User: A tyrosine sits among small alanines on a helical face of GpW, a protein from Betaproteobacteria. How does this nanobody meet that face?

Target: MSAACTANQLQQARARLQAYLAAEVRILESQEYVIGNGGTARRNRRADLESVQAGIKEVRAEIQRLESLAEPRVAYIRPY

Starting nanobody: EVQLVESGGGLVQAGGSLRLSCVASGIISEDNSMAWYRQPPGNERDWVATIILRFTIYADSVKGRFTVSRDNAKNTLYLQMNSLEPEDTATYYCWDDNRKIWGQGTLVTVSS

This is the structural model for those sequences.
Amino acid sequence: MSAACTANQLQQARARLQAYLAAEVRILESQEYVIGNGGTARRNRRADLESVQAGIKEVRAEIQRLESLAEPRVAYIRPY
Amino acid sequence: EVQLVESGGGLVQAGGSLRLSCVASGIISEDNSMAWYRQPPGNERDWVATIILRFTIYADSVKGRFTVSRDNAKNTLYLQMNSLEPEDTATYYCWDDNRKIWGQGTLVTVSS
Repeated sequence: MSAACTANQLQQARARLQAYLAAEVRILESQEYVIGNGGTARRNRRADLESVQAGIKEVRAEIQRLESLAEPRVAYIRPY
Repeated sequence: EVQLVESGGGLVQAGGSLRLSCVASGIISEDNSMAWYRQPPGNERDWVATIILRFTIYADSVKGRFTVSRDNAKNTLYLQMNSLEPEDTATYYCWDDNRKIWGQGTLVTVSS
């Protein structure tokens, strides 16, 4: 995999992360959940938030993996 | 193996509208996070819109003009594009975040 291909994949993964973060903000700020009449509204918000936060975690892991592939790795050779 | 197939692209005049479809083959999860990206000629692939659960999120450049939706019963993601501008000319790609796969793309050309 070329360095240019990895850089493009990183750019796309970072764009996906921003979309998930925007969704998280919308869930946290949504009036649909705040005005709700009890357990159903709270349960729905919690479930949606957990799903989005799982996606955030997965995308961050993907970014970390791609960053590891983009960094040079140097094997140390012992002189002797 | 699941594939994504985009369709609905074509030539349209500025100010016009176009609806793109992305049909998934095979079995698909009902709650997939899916997105539209576009690649203008000679440029990098740019994010357009995402649907996560029932939430839709848009890039600033398309907000108010584009609408993403999906029909889970048909395994289809839609992109309704209104008030098209020449700057919207690109190959449009569907992305399935659960499977980490891209579609083949559909070309949209907006002429003035």

Expert: All structures and binding outcomes here are model predictions, and experiments might disagree. Numbering is sequential along each chain, not by an antibody scheme.

The target's Tyr20 hydrogen-bonds with binder Ser33 in CDR1 and Asp97 in CDR3. CDR2 covers target Ala19, Ala23, Arg26 and Ile27 and reaches Asp48, while the binder's framework rests against target Gln12 and Ala15. Each trial modifies the incumbent, the best design so far, and is compared with it.

User: What does R54W do in CDR2?

Expert: Predicted binding is reduced. Binder Arg54 forms salt bridges with target Glu32 and Asp48 and a hydrogen bond with Tyr33. Bulky, neutral tryptophan plausibly suits this acidic patch less well, though the variant has no reliable pose to confirm that.

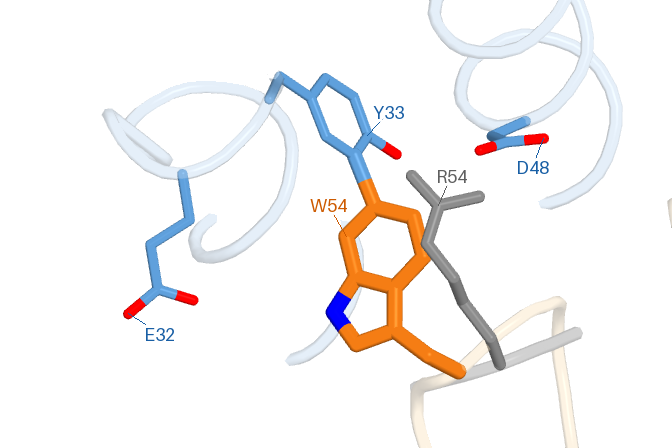
R54W near target Glu32, Tyr33 and Asp48, with the old side chain gray, the new one orange and target residues blue. Only one of the repeated predictions is pictured each time, with dashes for its possible hydrogen bonds; the text counts only contacts that most of the models share.

User: And S33R+L53F+K100R, one replacement in each CDR?

Expert: The combination is predicted to impair binding. In the incumbent, binder Ser33 bonds to target Tyr20, Leu53 touches target Asp48, and Lys100 pairs with target Glu58. All three side chains grow, so crowding is possible, but their new contacts are uncertain.

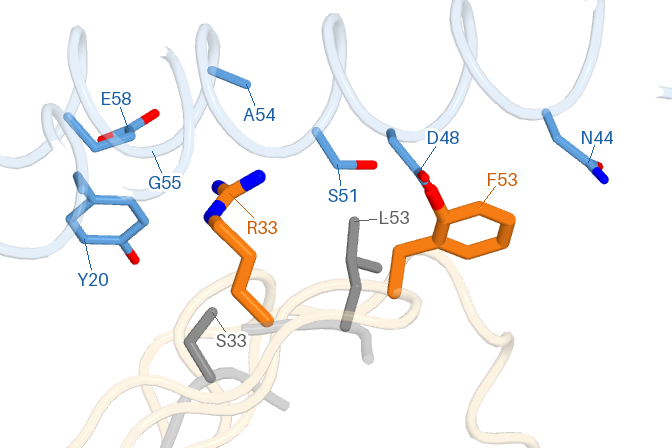
L53F and S33R, with target Tyr20, Asn44, Asp48 and Ser51.

User: How does F55Y+K100H fare?

Expert: Predicted binding is improved, and this becomes the incumbent. Binder Tyr55 keeps the phenylalanine's ring contact with target Arg26 and Ile27. In CDR3, His100 gives up the salt bridge to target Glu58 and only grazes Arg16. Meanwhile, binder Trp102 gains contact with target Gln12, and binder Asp97 no longer lies close to the like charge of Glu58. Better packing and less repulsion may explain the gain, but neither replacement can be credited alone.

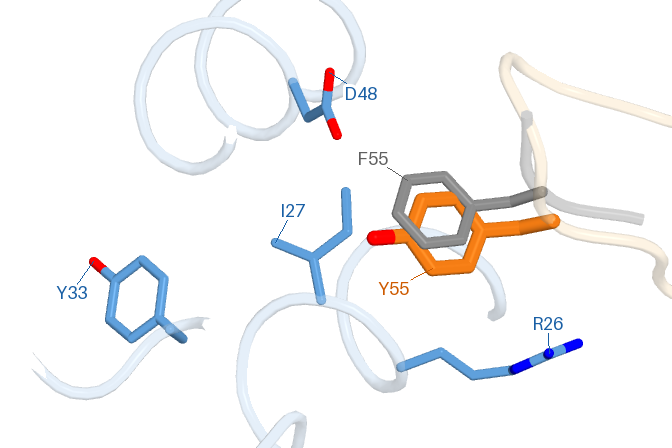
F55Y beside target Arg26, Ile27, Tyr33 and Asp48.

User: What about T56I, next door in CDR2?

Expert: Predicted affinity is higher, so it is carried forward. Binder position 56 holds target Arg26 through a backbone hydrogen bond with either side chain, and neighboring binder Ile57 trades contact with target Ala23 for Ala19. The loop may settle more favorably, though the contacts offer no clear explanation.

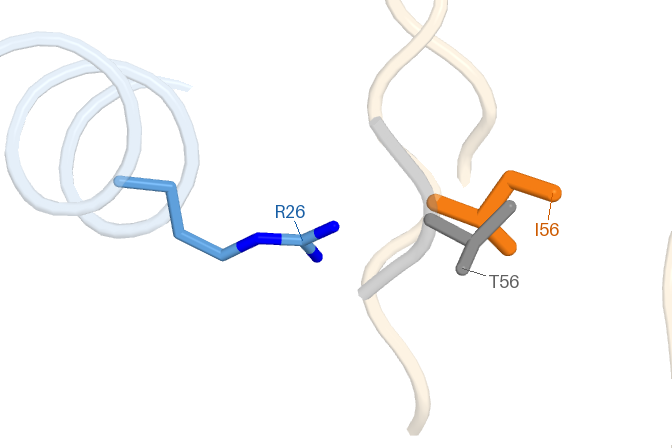
T56I next to target Arg26.

User: What happens with I52L+L53Y in the same loop?

Expert: Predicted binding is greatly reduced, and the pose shifts. Binder Ile52 lies across target Ala19, Tyr20 and Ala23, whereas leucine leaves the alanines and meets Tyr20, Ser51 and Val52. Binder Tyr53 keeps the contact with target Asp48 and adds Ala47. New framework contacts form, but binder Ser33 loses its hydrogen bond to target Tyr20. The altered branching and added bulk may together push the binder into a poorer fit.

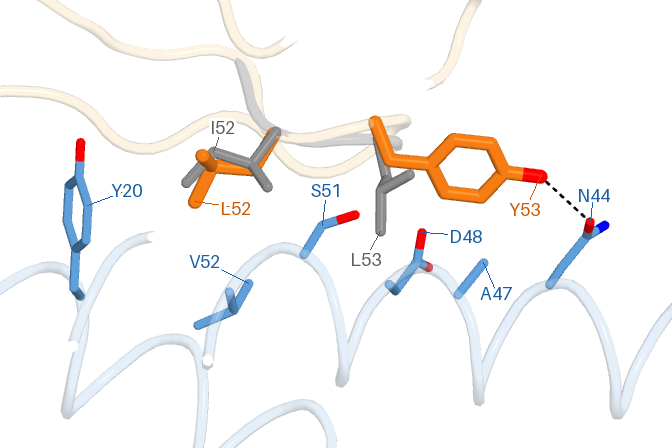
I52L+L53Y near target Tyr20, Asp48 and Val52, with the old binder laid onto the new pose.

User: And I52M+L53N+D97L?

Expert: This is predicted to impair binding severely, and no dependable pose emerges. Besides changing the two CDR2 packing residues, it removes binder Asp97, which forms a salt bridge with target Arg16 and a hydrogen bond with Tyr20. Leucine's side chain can make neither, a plausible cost that this trial does not isolate.

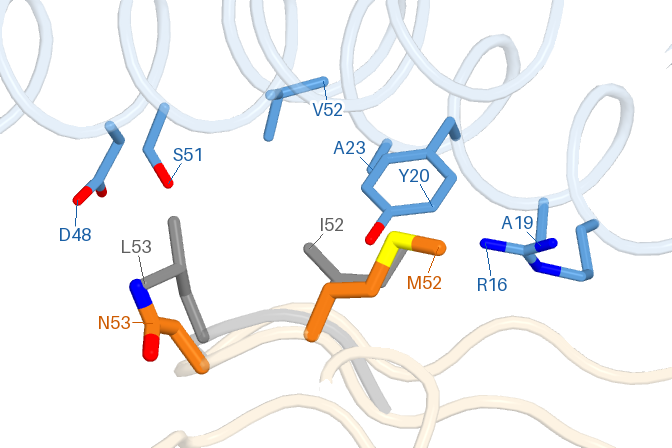
I52M and L53N near target Tyr20, Asp48 and Val52, with the variant laid onto the earlier pose.

User: What does S33N+I52M+L53N give?

Expert: Predicted binding is improved, and all three replacements join the incumbent. Binder Met52 leaves the isoleucine's patch for target Val52. Binder Asn53 adds a hydrogen bond to target Asp48, where leucine offers only contact; an amide is a natural partner for a carboxylate. Binder Asn33 loses the serine's bond to target Tyr20 and finds no stable partner, while framework Tyr37 moves from target Gln12 to Ala15 and Arg16.

The previous trial shares both CDR2 replacements, which casts suspicion on D97L, although position 33 also differs.

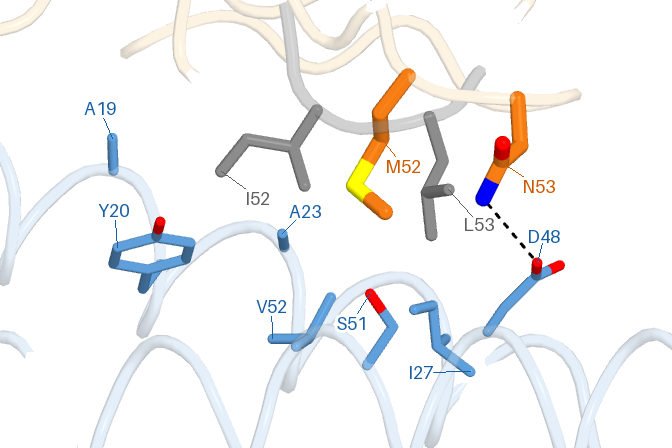
I52M and L53N among target Ala19, Tyr20, Ala23, Asp48 and Val52.

User: How about T50I+Y55R+H100Y?

Expert: Predicted affinity is much lower. In CDR2, Ile50 firms up the threonine's faint contact with target Ala19, and in CDR3, Tyr100 bonds to target Glu58. Binder Arg55, however, abandons the ring's place on target Arg26 and Ile27 for Glu32, Tyr33 and Asp48, while binder Arg54 loses its own bridge to Asp48. The adjacent arginines may compete, and the new polar contacts apparently fail to repay the losses.

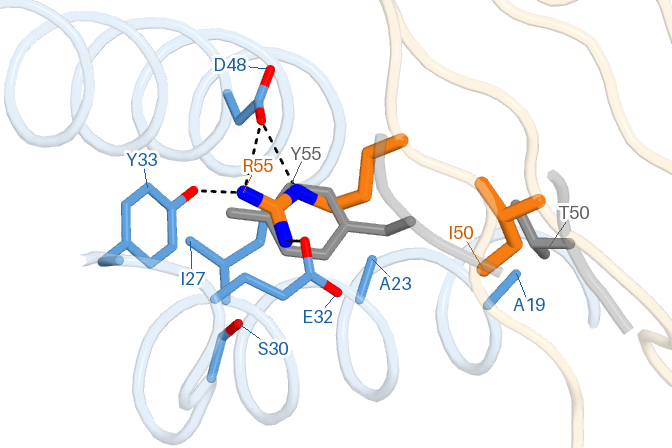
Y55R and T50I, with target Ala19, Ile27, Glu32, Tyr33 and Asp48.

User: What is the effect of R54T+I57V?

Expert: Predicted binding is essentially unchanged, so the incumbent stays. Binder Thr54 replaces the salt bridge to target Asp48 with a backbone hydrogen bond, and Val57 covers target Ala22, Ala23 and Arg26 as isoleucine does. Binder Asn53 loses its bond to Asp48, but Asn33 gains one to target Ser51, and Met52 moves onto target Ala23 and Ile27. These exchanges seem to balance, so the salt bridge is dispensable in this setting.

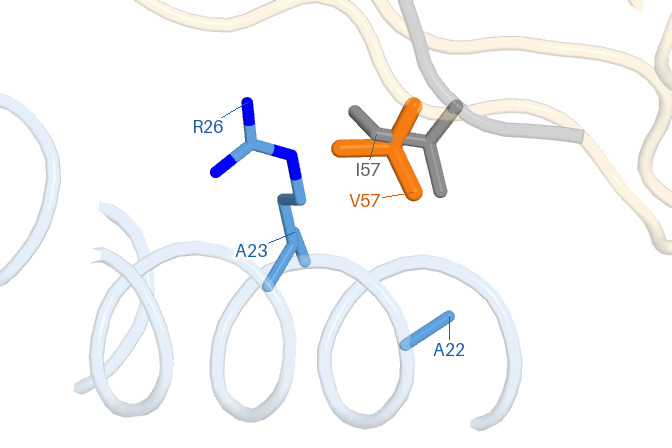
I57V against target Ala22, Ala23 and Arg26.

User: And T50E+H100N?

Expert: The pair is predicted to impair binding strongly. Binder Thr50 and His100 only brush target Ala19 and Arg16, respectively, and the variant cannot be placed with confidence. Glutamate may bury an unpartnered charge beside the alanine, but the asparagine could contribute too.

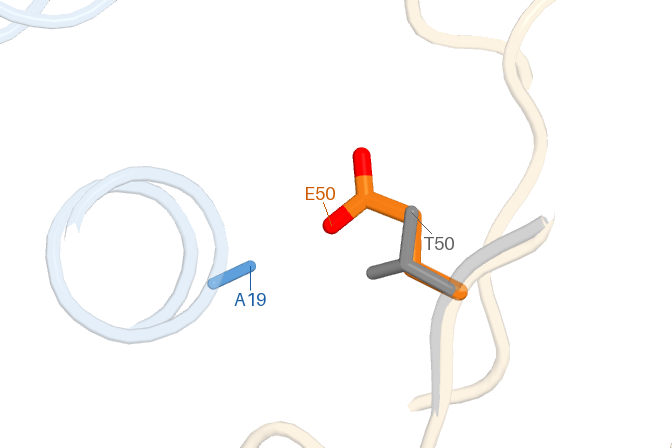
T50E near target Ala19, with the variant laid onto the earlier pose.

User: What does D97Q do on its own?

Expert: Predicted binding is sharply reduced. Binder Asp97 rests against target Tyr20 and hydrogen-bonds to it, whereas glutamine touches target Glu58 in a different pose. As this is a single replacement, it suggests that the short, charged aspartate helps anchor CDR3 in a way a longer, neutral amide cannot.

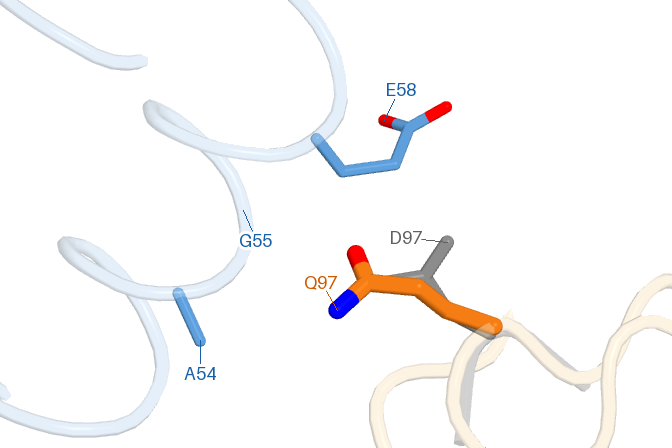
D97Q near target Ala54, Gly55 and Glu58, with the old binder laid onto the new pose.

User: What about N53D+R54M+D97G?

Expert: Predicted affinity is far lower, with no trustworthy pose. Binder Asn53 and Arg54 offer target Asp48 a hydrogen bond and a positive charge, and the replacements would leave it facing another acid. Glycine also removes the side chain that holds target Tyr20. Any of these could matter.

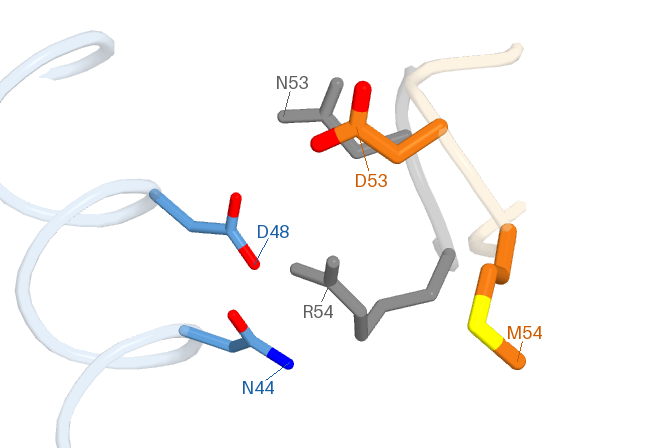
N53D and R54M near target Asn44 and Asp48, with the variant laid onto the earlier pose.

User: And N53R+D97V+H100N?

Expert: Predicted binding is greatly reduced, and the new contacts are unresolved. Arginine could in principle take over from binder Asn53 at target Asp48, and binder His100 has little contact to lose. Valine cannot keep the aspartate's hydrogen bond to target Tyr20, making it the likeliest cause given D97Q.

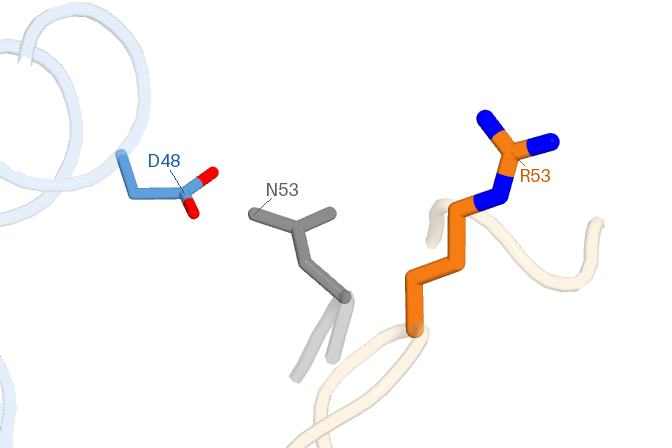
N53R beside target Asp48, with the variant laid onto the earlier pose.

User: How does N33T+M52I+Y55F compare?

Expert: Its predicted affinity is much lower. Binder Thr33, like the asparagine, has no steady partner. Binder Ile52 only skims target Ala23 and Val52, where methionine sits against Val52, while Phe55 retains the ring's contacts and adds target Glu32. Binder Asp97 regains its bridge to target Arg16, but Trp102 loses contact with that residue and binder Arg54 leaves target Asn44. Looser packing may contribute, though it hardly explains so large a drop.

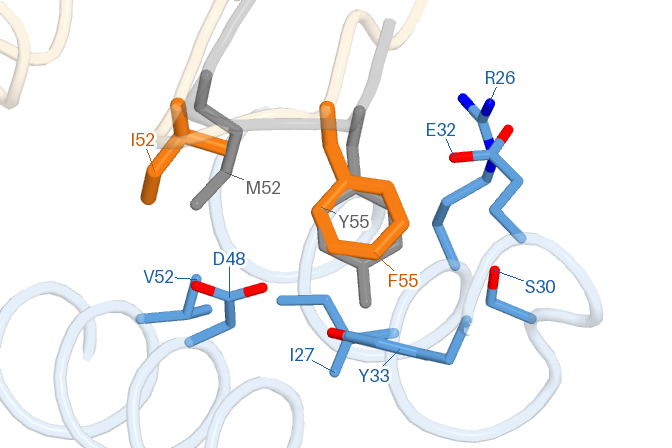
Y55F and M52I, with target Arg26, Ile27, Glu32 and Val52.

User: What comes of N53T+Y55N?

Expert: These are predicted to impair binding greatly, and the pose changes. Binder Thr53 still bonds to target Asp48, and Asn55 bonds to target Arg26 and Asp48 while touching Ile27. Hydrogen bonds are plentiful, so the missing ingredient may be the tyrosine's broad ring.

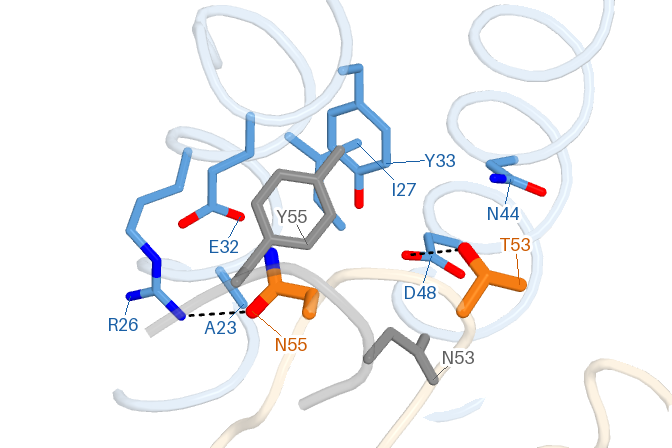
Y55N and N53T among target Arg26, Ile27, Asn44 and Asp48.

User: And R54Y+Y55G+D97Y?

Expert: Predicted binding is severely reduced, leaving no convincing pose. The binder gives up the charge facing target Asp48, the ring on Arg26 and Ile27, and the carboxylate at Tyr20. Losing these together probably unsettles the whole interface.

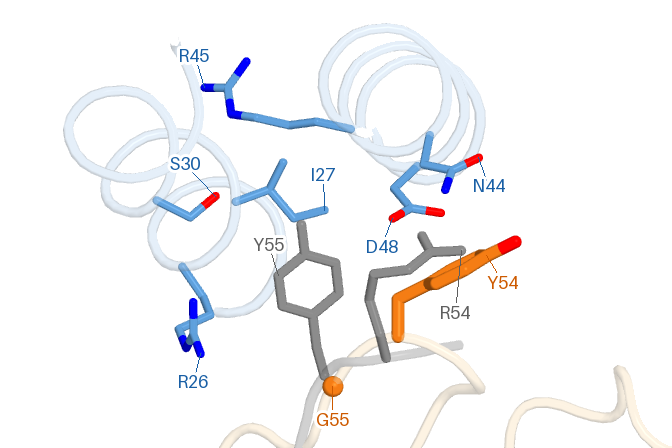
R54Y and Y55G near target Arg26, Ile27 and Asp48, with the variant laid onto the earlier pose.

User: What does M52I+N53L+Y55F do?

Expert: Predicted binding is about the same, and the incumbent is kept. Binder Ile52 returns to target Ala19, Tyr20 and Ala23, Leu53 touches target Asp48 and Val52 without the hydrogen bond, and Phe55 stays on target Arg26 and Ile27. Binder Asn33 now bonds to target Tyr20. M52I+Y55F fares far worse alongside Thr33 and Asn53, so these binder positions appear to depend on one another.

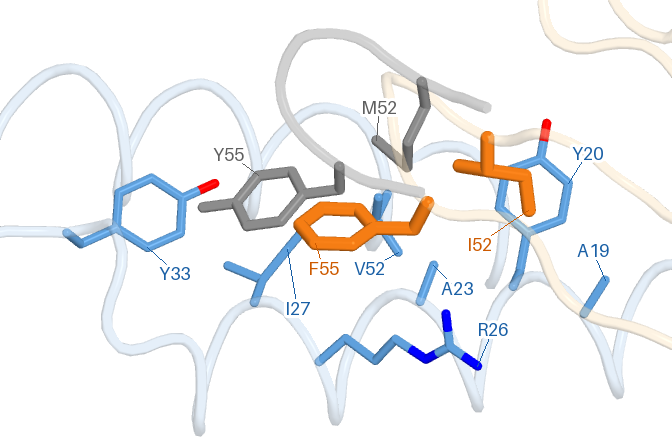
Y55F and M52I beside target Ala19, Tyr20, Ala23, Arg26 and Ile27.

User: And H100D?

Expert: Predicted affinity is far lower. Histidine and aspartate both make only glancing contact with target Arg16, and binder Trp47 gains contact with target Gln18, so the contacts do not account for the loss. Repulsion from target Glu58, the original lysine's partner, is one possibility.

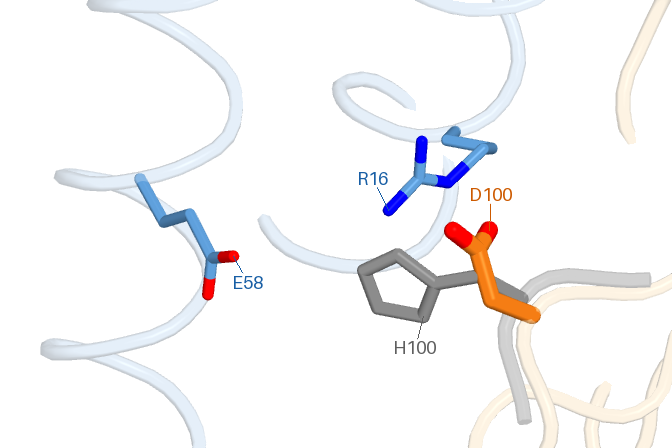
H100D with target Arg16 and Glu58.

User: Which design is best overall?

Expert: It carries S33N+I52M+L53N+F55Y+T56I+K100H. Its predicted binding is greatly improved over the start, with moderate confidence in the modelled interface.

Final nanobody: EVQLVESGGGLVQAGGSLRLSCVASGIISEDNNMAWYRQPPGNERDWVATIMNRYIIYADSVKGRFTVSRDNAKNTLYLQMNSLEPEDTATYYCWDDNRHIWGQGTLVTVSS

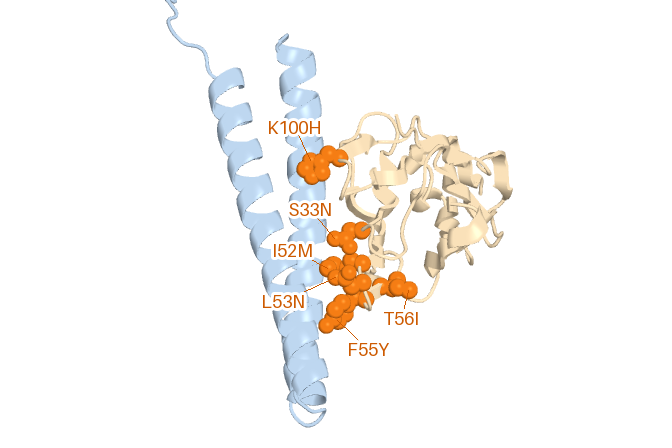
The whole final complex, with the target pale blue, the binder pale orange and side chains that differ from the start as orange spheres.

User: What does this target want from a binder?

Expert: The predictions favor aspartate at binder position 97, facing target Tyr20, and an aromatic ring at 55, over target Arg26 and Ile27. Target Asp48 is well served by binder Asn53 and Arg54, although leucine at 53 or threonine at 54 is tolerated with suitable accompanying replacements. Hydrophobic side chains suit binder position 57, against target Ala22 and Ala23, and position 52, where the choice of methionine or isoleucine seems to depend on the neighbors. Binder Tyr37, Glu44, Arg45, Trp47, Trp95 and Trp102 line the target helix from Gln11 to Ala22, though no trial varies them.

The predictions disfavor replacing binder Asp97, or placing tryptophan at 54 or aspartate at 100. Combined replacements also argue, less directly, against glutamate at 50 and against losing the ring at 55, even in exchange for new hydrogen bonds or salt bridges.